Substitutions in a minibinder against a Rap1a/Tai family immunity protein

The starting design is an 81-residue helical minibinder for which no reliable placement on the target is predicted. The target is a Rap1a/Tai family immunity protein from Methylobacterium oxalidis. All structures and changes in binding described here are computed, and none is measured.

Target: MRRPLVWAVPLLLVSSVHVEAMSGNELHELCKAPSTSQRYALGLRYTLGEMSAADASGSARRSYCRAYGMKVEQAHRTVCRWLKLNPRHRHEAAGPLVGSALREIWPCAKQL

Starting design: SRERARALLSSFEDLVRAMPDEPELASSRAELERAVEAGDPERLIGIMRLAVLALDDDSTDEQDEAYERFRRAYKAFLDAQ

A model of the two together, with the target as the first chain:
Amino acid sequence: MRRPLVWAVPLLLVSSVHVEAMSGNELHELCKAPSTSQRYALGLRYTLGEMSAADASGSARRSYCRAYGMKVEQAHRTVCRWLKLNPRHRHEAAGPLVGSALREIWPCAKQL
Amino acid sequence: SRERARALLSSFEDLVRAMPDEPELASSRAELERAVEAGDPERLIGIMRLAVLALDDDSTDEQDEAYERFRRAYKAFLDAQ
């Protein structure tokens, strides 16, 4: 009477499933999809998520500041253009790049 | 500084020239001149938003370069205020 514990092996494979941080290259590829596509919408939701996180954190880096009438579509087009024009940064994580792009157009009031 | 103000206005003229199909951008020159003279950051931000919205995903390299020169002059002007 012996029982091989073969069923315990599959649990080790589950640990390899995790979410990787999006790179600027990946976000740039989403930016290039047609604006009516699901891939473009994914990139737009990523930008929205980063904007929401920045609002909640009150960023100490004085990143960007939302102005009256700032819309997520305007913000996302700014991010997409910045990625197009800054290929040397695309290998970096996309989250900080969203902040960098938005700061160039929407600086905080104290910086003005 | 007058040098940074001149660079900003000059780069805006280059951008308008690169974007002949954007009459709203061209019509903003007088407002840009007033905003620069007054040092009014809210008006400058508004004009910068027009420039961002005027360019789309299929902009030419010439348009992208003109936009980048204007953006850099914009940033330099704001940093000096």

Step 1. D56F, in a binder loop, is combined with E68Y and R71E in helix 4. With the binder unplaced, none of the original residues has a defined partner. Predicted binding is weaker. The variant also lacks a reliable pose, so contacts offer no explanation.

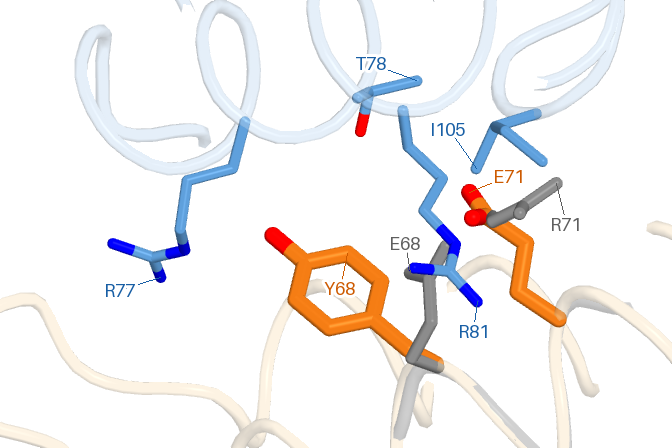
R71E and E68Y near target Arg77, Thr78, Arg81 and Ile105, with the old binder laid onto the new pose (old side chains gray, new orange, target residues blue). Only one of the repeated predictions is pictured each time, with dashes for its possible hydrogen bonds; the description keeps to bonds found in a majority of the models.

Step 2. I45V in helix 3 and the loop substitutions L55V and S59A shorten three side chains of the starting design, none with an assignable contact. Predicted binding is essentially unchanged, and the placement remains uncertain.

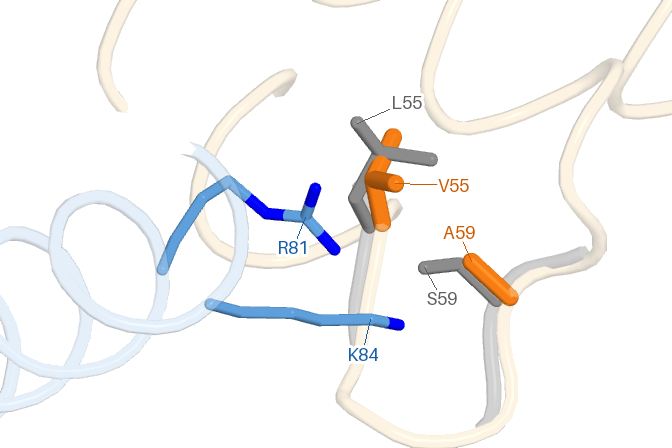
L55V and S59A, with target Arg81 and Lys84.

Step 3. V52N puts an amide in helix 3 in place of a valine with no defined partner. The variant is predicted to bind better and becomes the running best. It now docks in a definite way: Asn52 hydrogen bonds to target Thr78, packs against Thr78 and Ile105, and makes a backbone hydrogen bond to target Arg81. A compact polar side chain can pair with the threonine hydroxyl as valine cannot, which probably helps locate the helix.

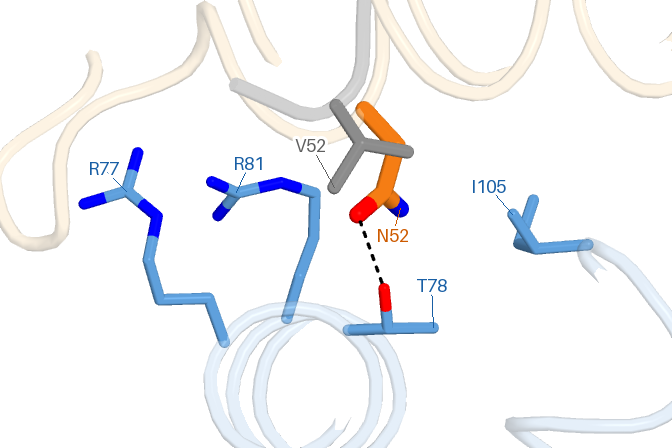
V52N, with target Arg77, Thr78, Arg81 and Ile105.

Step 4. M48R replaces a helix 3 methionine that rests against target Ile105. Predicted binding is much stronger, and the substitution is carried forward. Arg48 keeps that packing and adds a salt bridge to target Glu104. Arginine appears to suit the site because its hydrocarbon stem covers the isoleucine while its charged tip reaches the acid. Elsewhere, binder Asp57 gains contact with target Arg77, while binder Leu53, Ser59 and Asp64 lose interactions with target Arg77, Lys84 and Leu85, respectively.

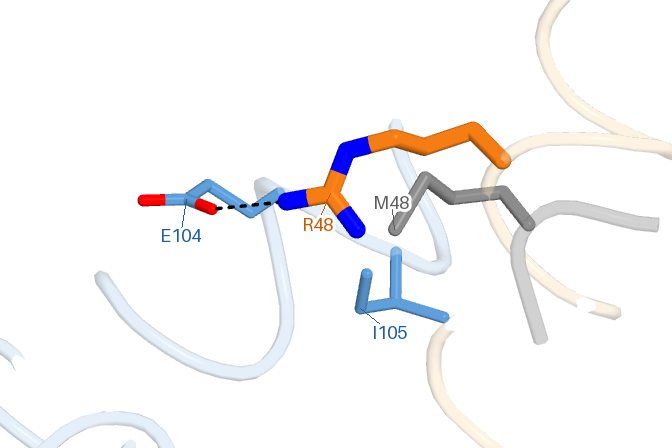
M48R, with target Glu104 and Ile105.

Step 5. E42D, L55R and D64N are made together. Binder Glu42 grazes target Leu112, Leu55 lies against target Arg81, and Asp64 forms a salt bridge with target Lys84. The result is a far poorer predicted binder with no dependable pose. Placing a positive charge beside Arg81 and removing the charge opposite Lys84 are both plausible causes, but their effects cannot be separated.

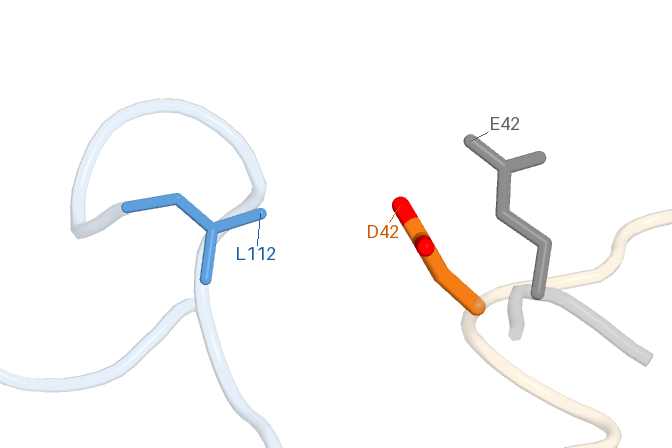
E42D, with target Leu112.

Step 6. D56P alters a loop aspartate that makes a backbone hydrogen bond to target Arg81. Predicted binding is sharply reduced. The binder adopts a different pose, the hydrogen bond disappears, and Pro56 only brushes target Arg77. Proline restricts the backbone and may fit poorly in the loop as it stands.

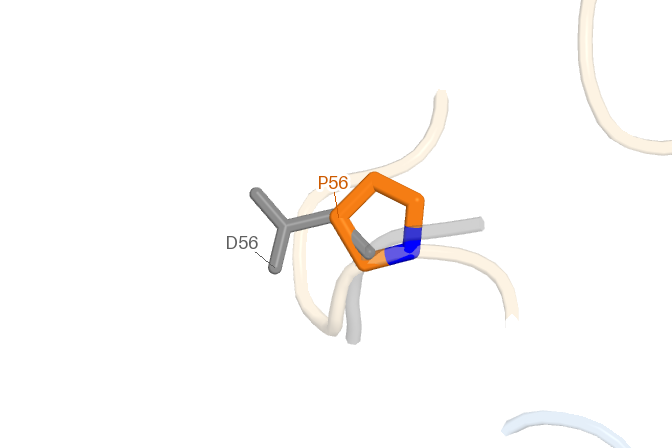
D56P, with the old binder laid onto the new pose and no target residue near enough to draw.

Step 7. E42D and I45V in helix 3 accompany R71H in helix 4. Glu42 lightly contacts target Leu112, Ile45 packs against target Pro107 and Leu112, and Arg71 forms a salt bridge with target Glu104. This variant is predicted to bind much worse. Binder positions 41, 42 and 45 all lose contact with Leu112, and His71 only skims target Leu85 and Glu104, although binder Glu68 gains packing on Leu85. The lost salt bridge is a likely contributor, though its share is unknown.

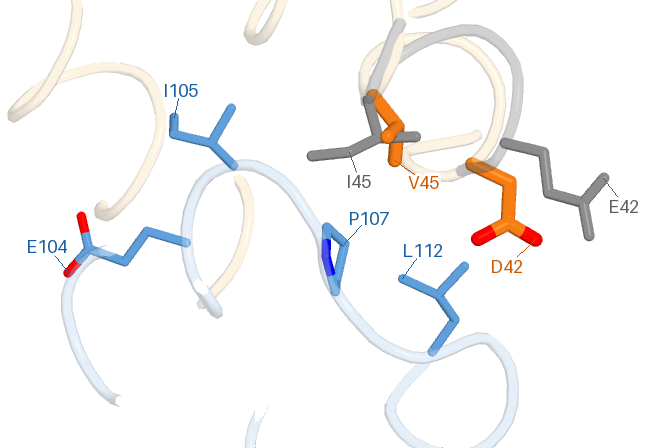
I45V and E42D, with target Glu104, Ile105, Pro107 and Leu112.

Step 8. L55V alone shortens the loop leucine that lies against target Arg81. Predicted binding is much weaker. Val55 still packs there and makes backbone hydrogen bonds to target Arg77 and Arg81, while binder Asp57 loses its packing on Arg77. These changes do not readily explain so large a decline.

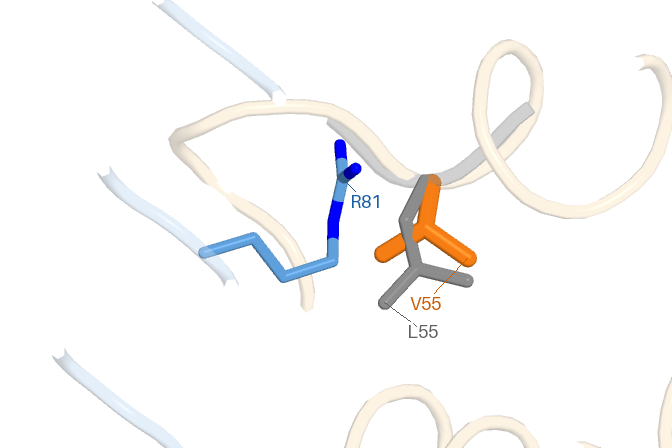
L55V, with target Arg81.

Step 9. R48Q puts a neutral amide in place of the arginine that pairs with target Glu104 and covers Ile105. The design is a poorer predicted binder. Gln48 retains the packing but not the salt bridge, and added packing by binder Asp64 and Arg71 does not compensate. Since methionine and glutamine both touch Ile105, arginine's advantage probably lies in its charge.

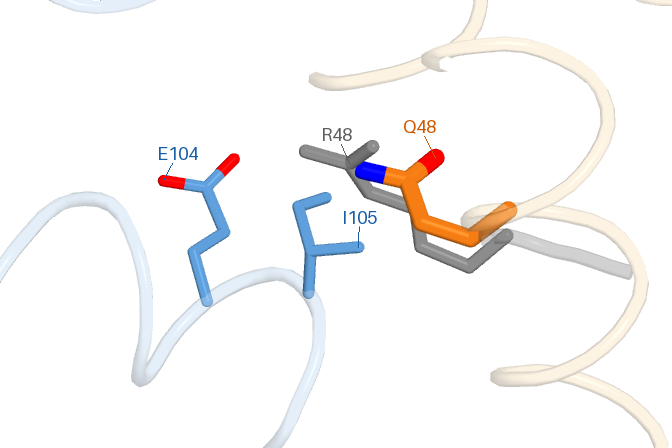
R48Q, with target Glu104 and Ile105.

Step 10. I45V alone trims the isoleucine that contacts target Pro107 and Leu112. Predicted binding is about the same, and the running best keeps isoleucine. Val45 holds Pro107 but loses Leu112, and binder Leu53 regains a backbone hydrogen bond to target Arg77. Either branched hydrophobic residue seems adequate, so I45V alone is unlikely to explain step 7.

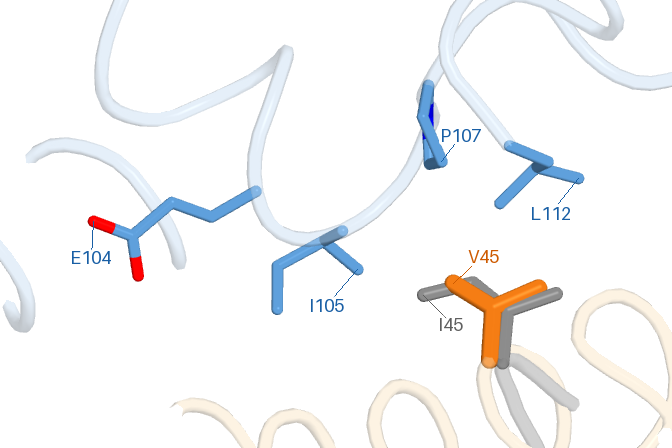
I45V, with target Glu104, Ile105, Pro107 and Leu112.

Step 11. N52H and L53S in helix 3 are combined with D56P. Asn52 engages target Thr78 and Ile105, Leu53 packs on target Gln74, and Asp56 has its backbone hydrogen bond to target Arg81. Predicted binding is reduced. His52 preserves the Thr78 hydrogen bond, but Ser53 makes no persistent contact, Pro56 only grazes Arg81, and binder Arg49 leaves target Trp106. Lost packing along helix 3 may outweigh the gains, which include a salt bridge from binder Asp57 to Arg81.

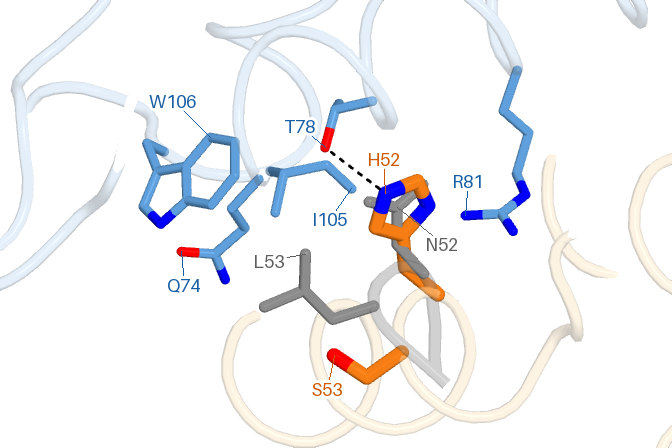
N52H and L53S, with target Gln74, Thr78, Arg81, Ile105 and Trp106.

Step 12. L55V and D56P are made together with E68D. Leu55 and Asp56 both contact target Arg81, and Glu68 in helix 4 has only marginal contact with target Leu85. Predicted binding is improved, and all three substitutions enter the running best. Val55 packs on Arg81 and makes backbone hydrogen bonds to it and to target Arg77, with Pro56 lightly touching both. Asp68 settles against Leu85, and binder Asp64 gains packing on target Lys84. Each loop substitution was strongly unfavorable alone, so the two may support a loop shape together or depend on Asp68. No variant distinguishes these possibilities.

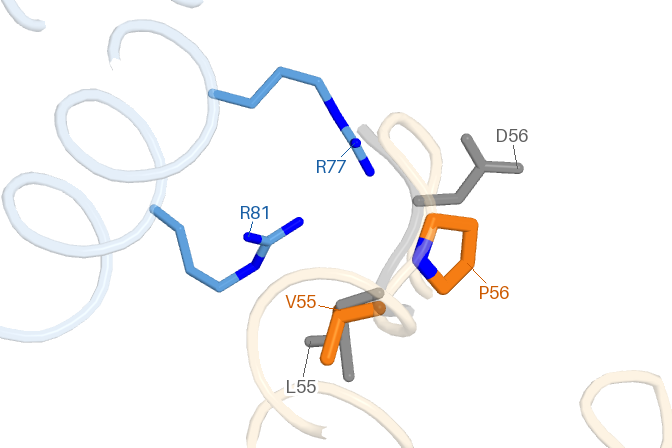
L55V and D56P, with target Arg77 and Arg81.

Step 13. N52R, V55L and R71L change the residues that respectively hydrogen bond to target Thr78, engage target Arg77 and Arg81, and pair with target Glu104. The variant is predicted to bind far worse and cannot be placed reliably. An arginine close to the target's own arginines may be repelled, and leucine cannot form the Glu104 salt bridge, but no single cause is isolated.

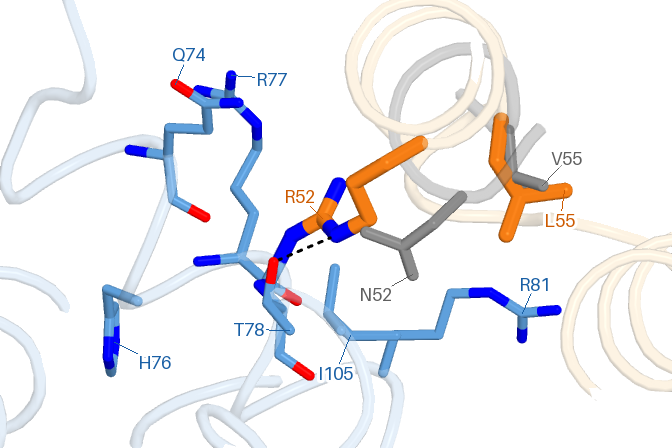
N52R and V55L, with target Gln74, His76, Arg77, Thr78, Arg81 and Ile105.

Step 14. F12Y, P41K and I45V are combined. Phe12 in helix 1 makes no lasting target contact, Pro41 in helix 3 rests on target Leu112, and Ile45 touches target Pro107 and Leu112. Predicted binding shows no clear change, and the substitutions are not kept. Tyr12 stays out of the interface, while Lys41 and Val45 preserve the packing, suggesting that this edge accepts varied side chains.

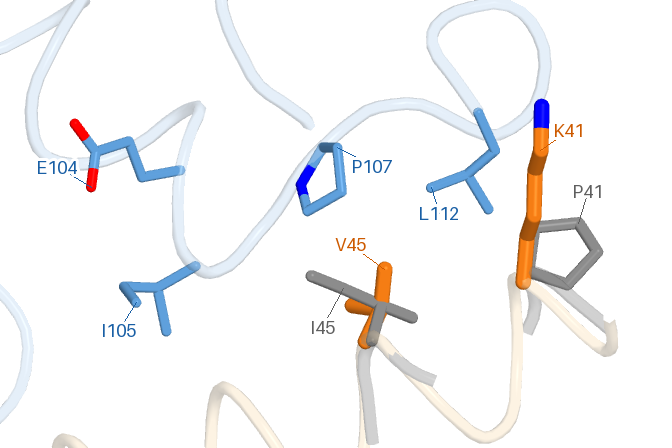
I45V and P41K, with target Glu104, Ile105, Pro107 and Leu112.

Step 15. N52K alone replaces the asparagine that contacts target Thr78, Arg81 and Ile105. Predicted binding is far weaker, and the binder no longer has a well-defined pose. As with arginine in step 13, a long, positive side chain probably fits badly beside Arg81, whereas the shorter, neutral asparagine and histidine both bond to Thr78.

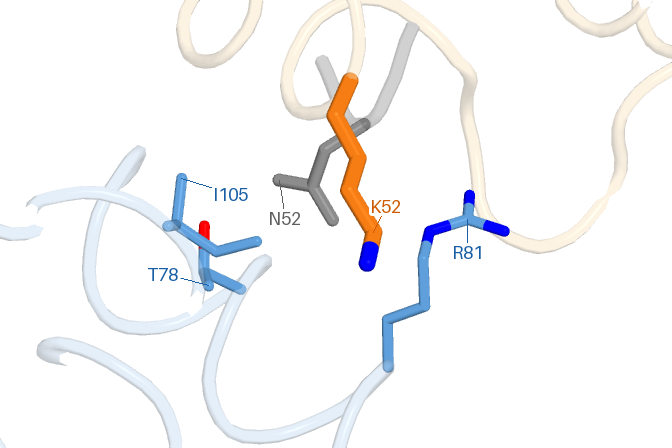
N52K, with target Thr78, Arg81 and Ile105.

Step 16. Y74F removes the hydroxyl from a helix 4 tyrosine that has no stable target contact. The variant is predicted to bind worse. Phe74 also stays clear of the target, but binder Arg48 exchanges its salt bridge with target Glu104 for packing and a hydrogen bond to that residue's backbone. The effect appears indirect, perhaps through a shift in how the binder's helices pack.

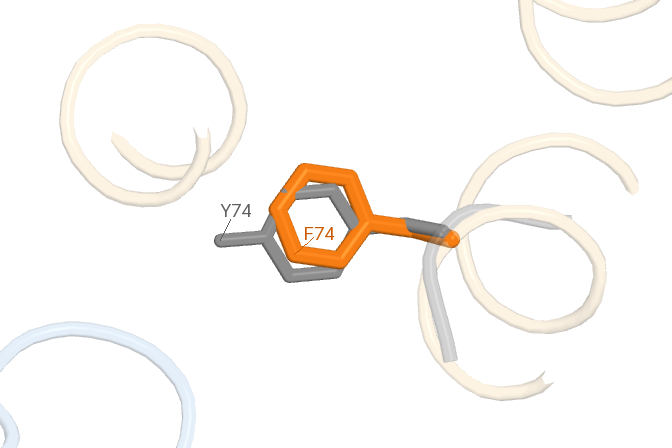
Y74F, with no target residue near enough to draw.

The best design is that of step 12, carrying M48R, V52N, L55V, D56P and E68D. It is a far better predicted binder than the start, with a confidently modelled interface.

Final design: SRERARALLSSFEDLVRAMPDEPELASSRAELERAVEAGDPERLIGIRRLANLAVPDDSTDEQDEAYDRFRRAYKAFLDAQ

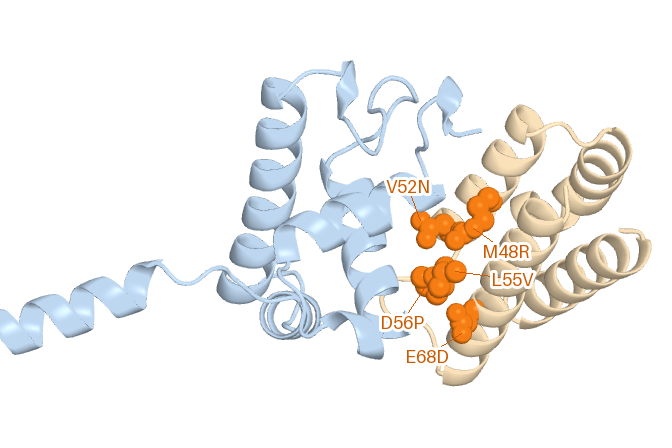
The final complex, with the target pale blue, the binder pale orange and side chains that differ from the start as orange spheres.

The predictions favor a binder whose helix 3 presents a compact, neutral hydrogen-bonding residue, Asn52, to target Thr78, and a long, positive one, Arg48, to target Glu104 and Ile105. Around these, binder Pro41, Ile45, Arg49 and Leu53 cover the target's hydrophobic stretch of Ile105, Trp106, Pro107 and Leu112, with some latitude at positions 41 and 45. The target's basic residues are met by binder Asp57 at Arg77, Asp64 at Lys84, and Val55 with its backbone at Arg77 and Arg81. In helix 4, Tyr67 and Asp68 pack on target Leu85, and Arg71 also pairs with target Glu104.

The predictions disfavor lysine or arginine at binder position 52, a neutral residue at 48, and removal of the Tyr74 hydroxyl. Variants that give up the charge at 64 or 71 also fare poorly, although those changes are never tested alone. Val55 and Pro56 are favored only as a set with Asp68.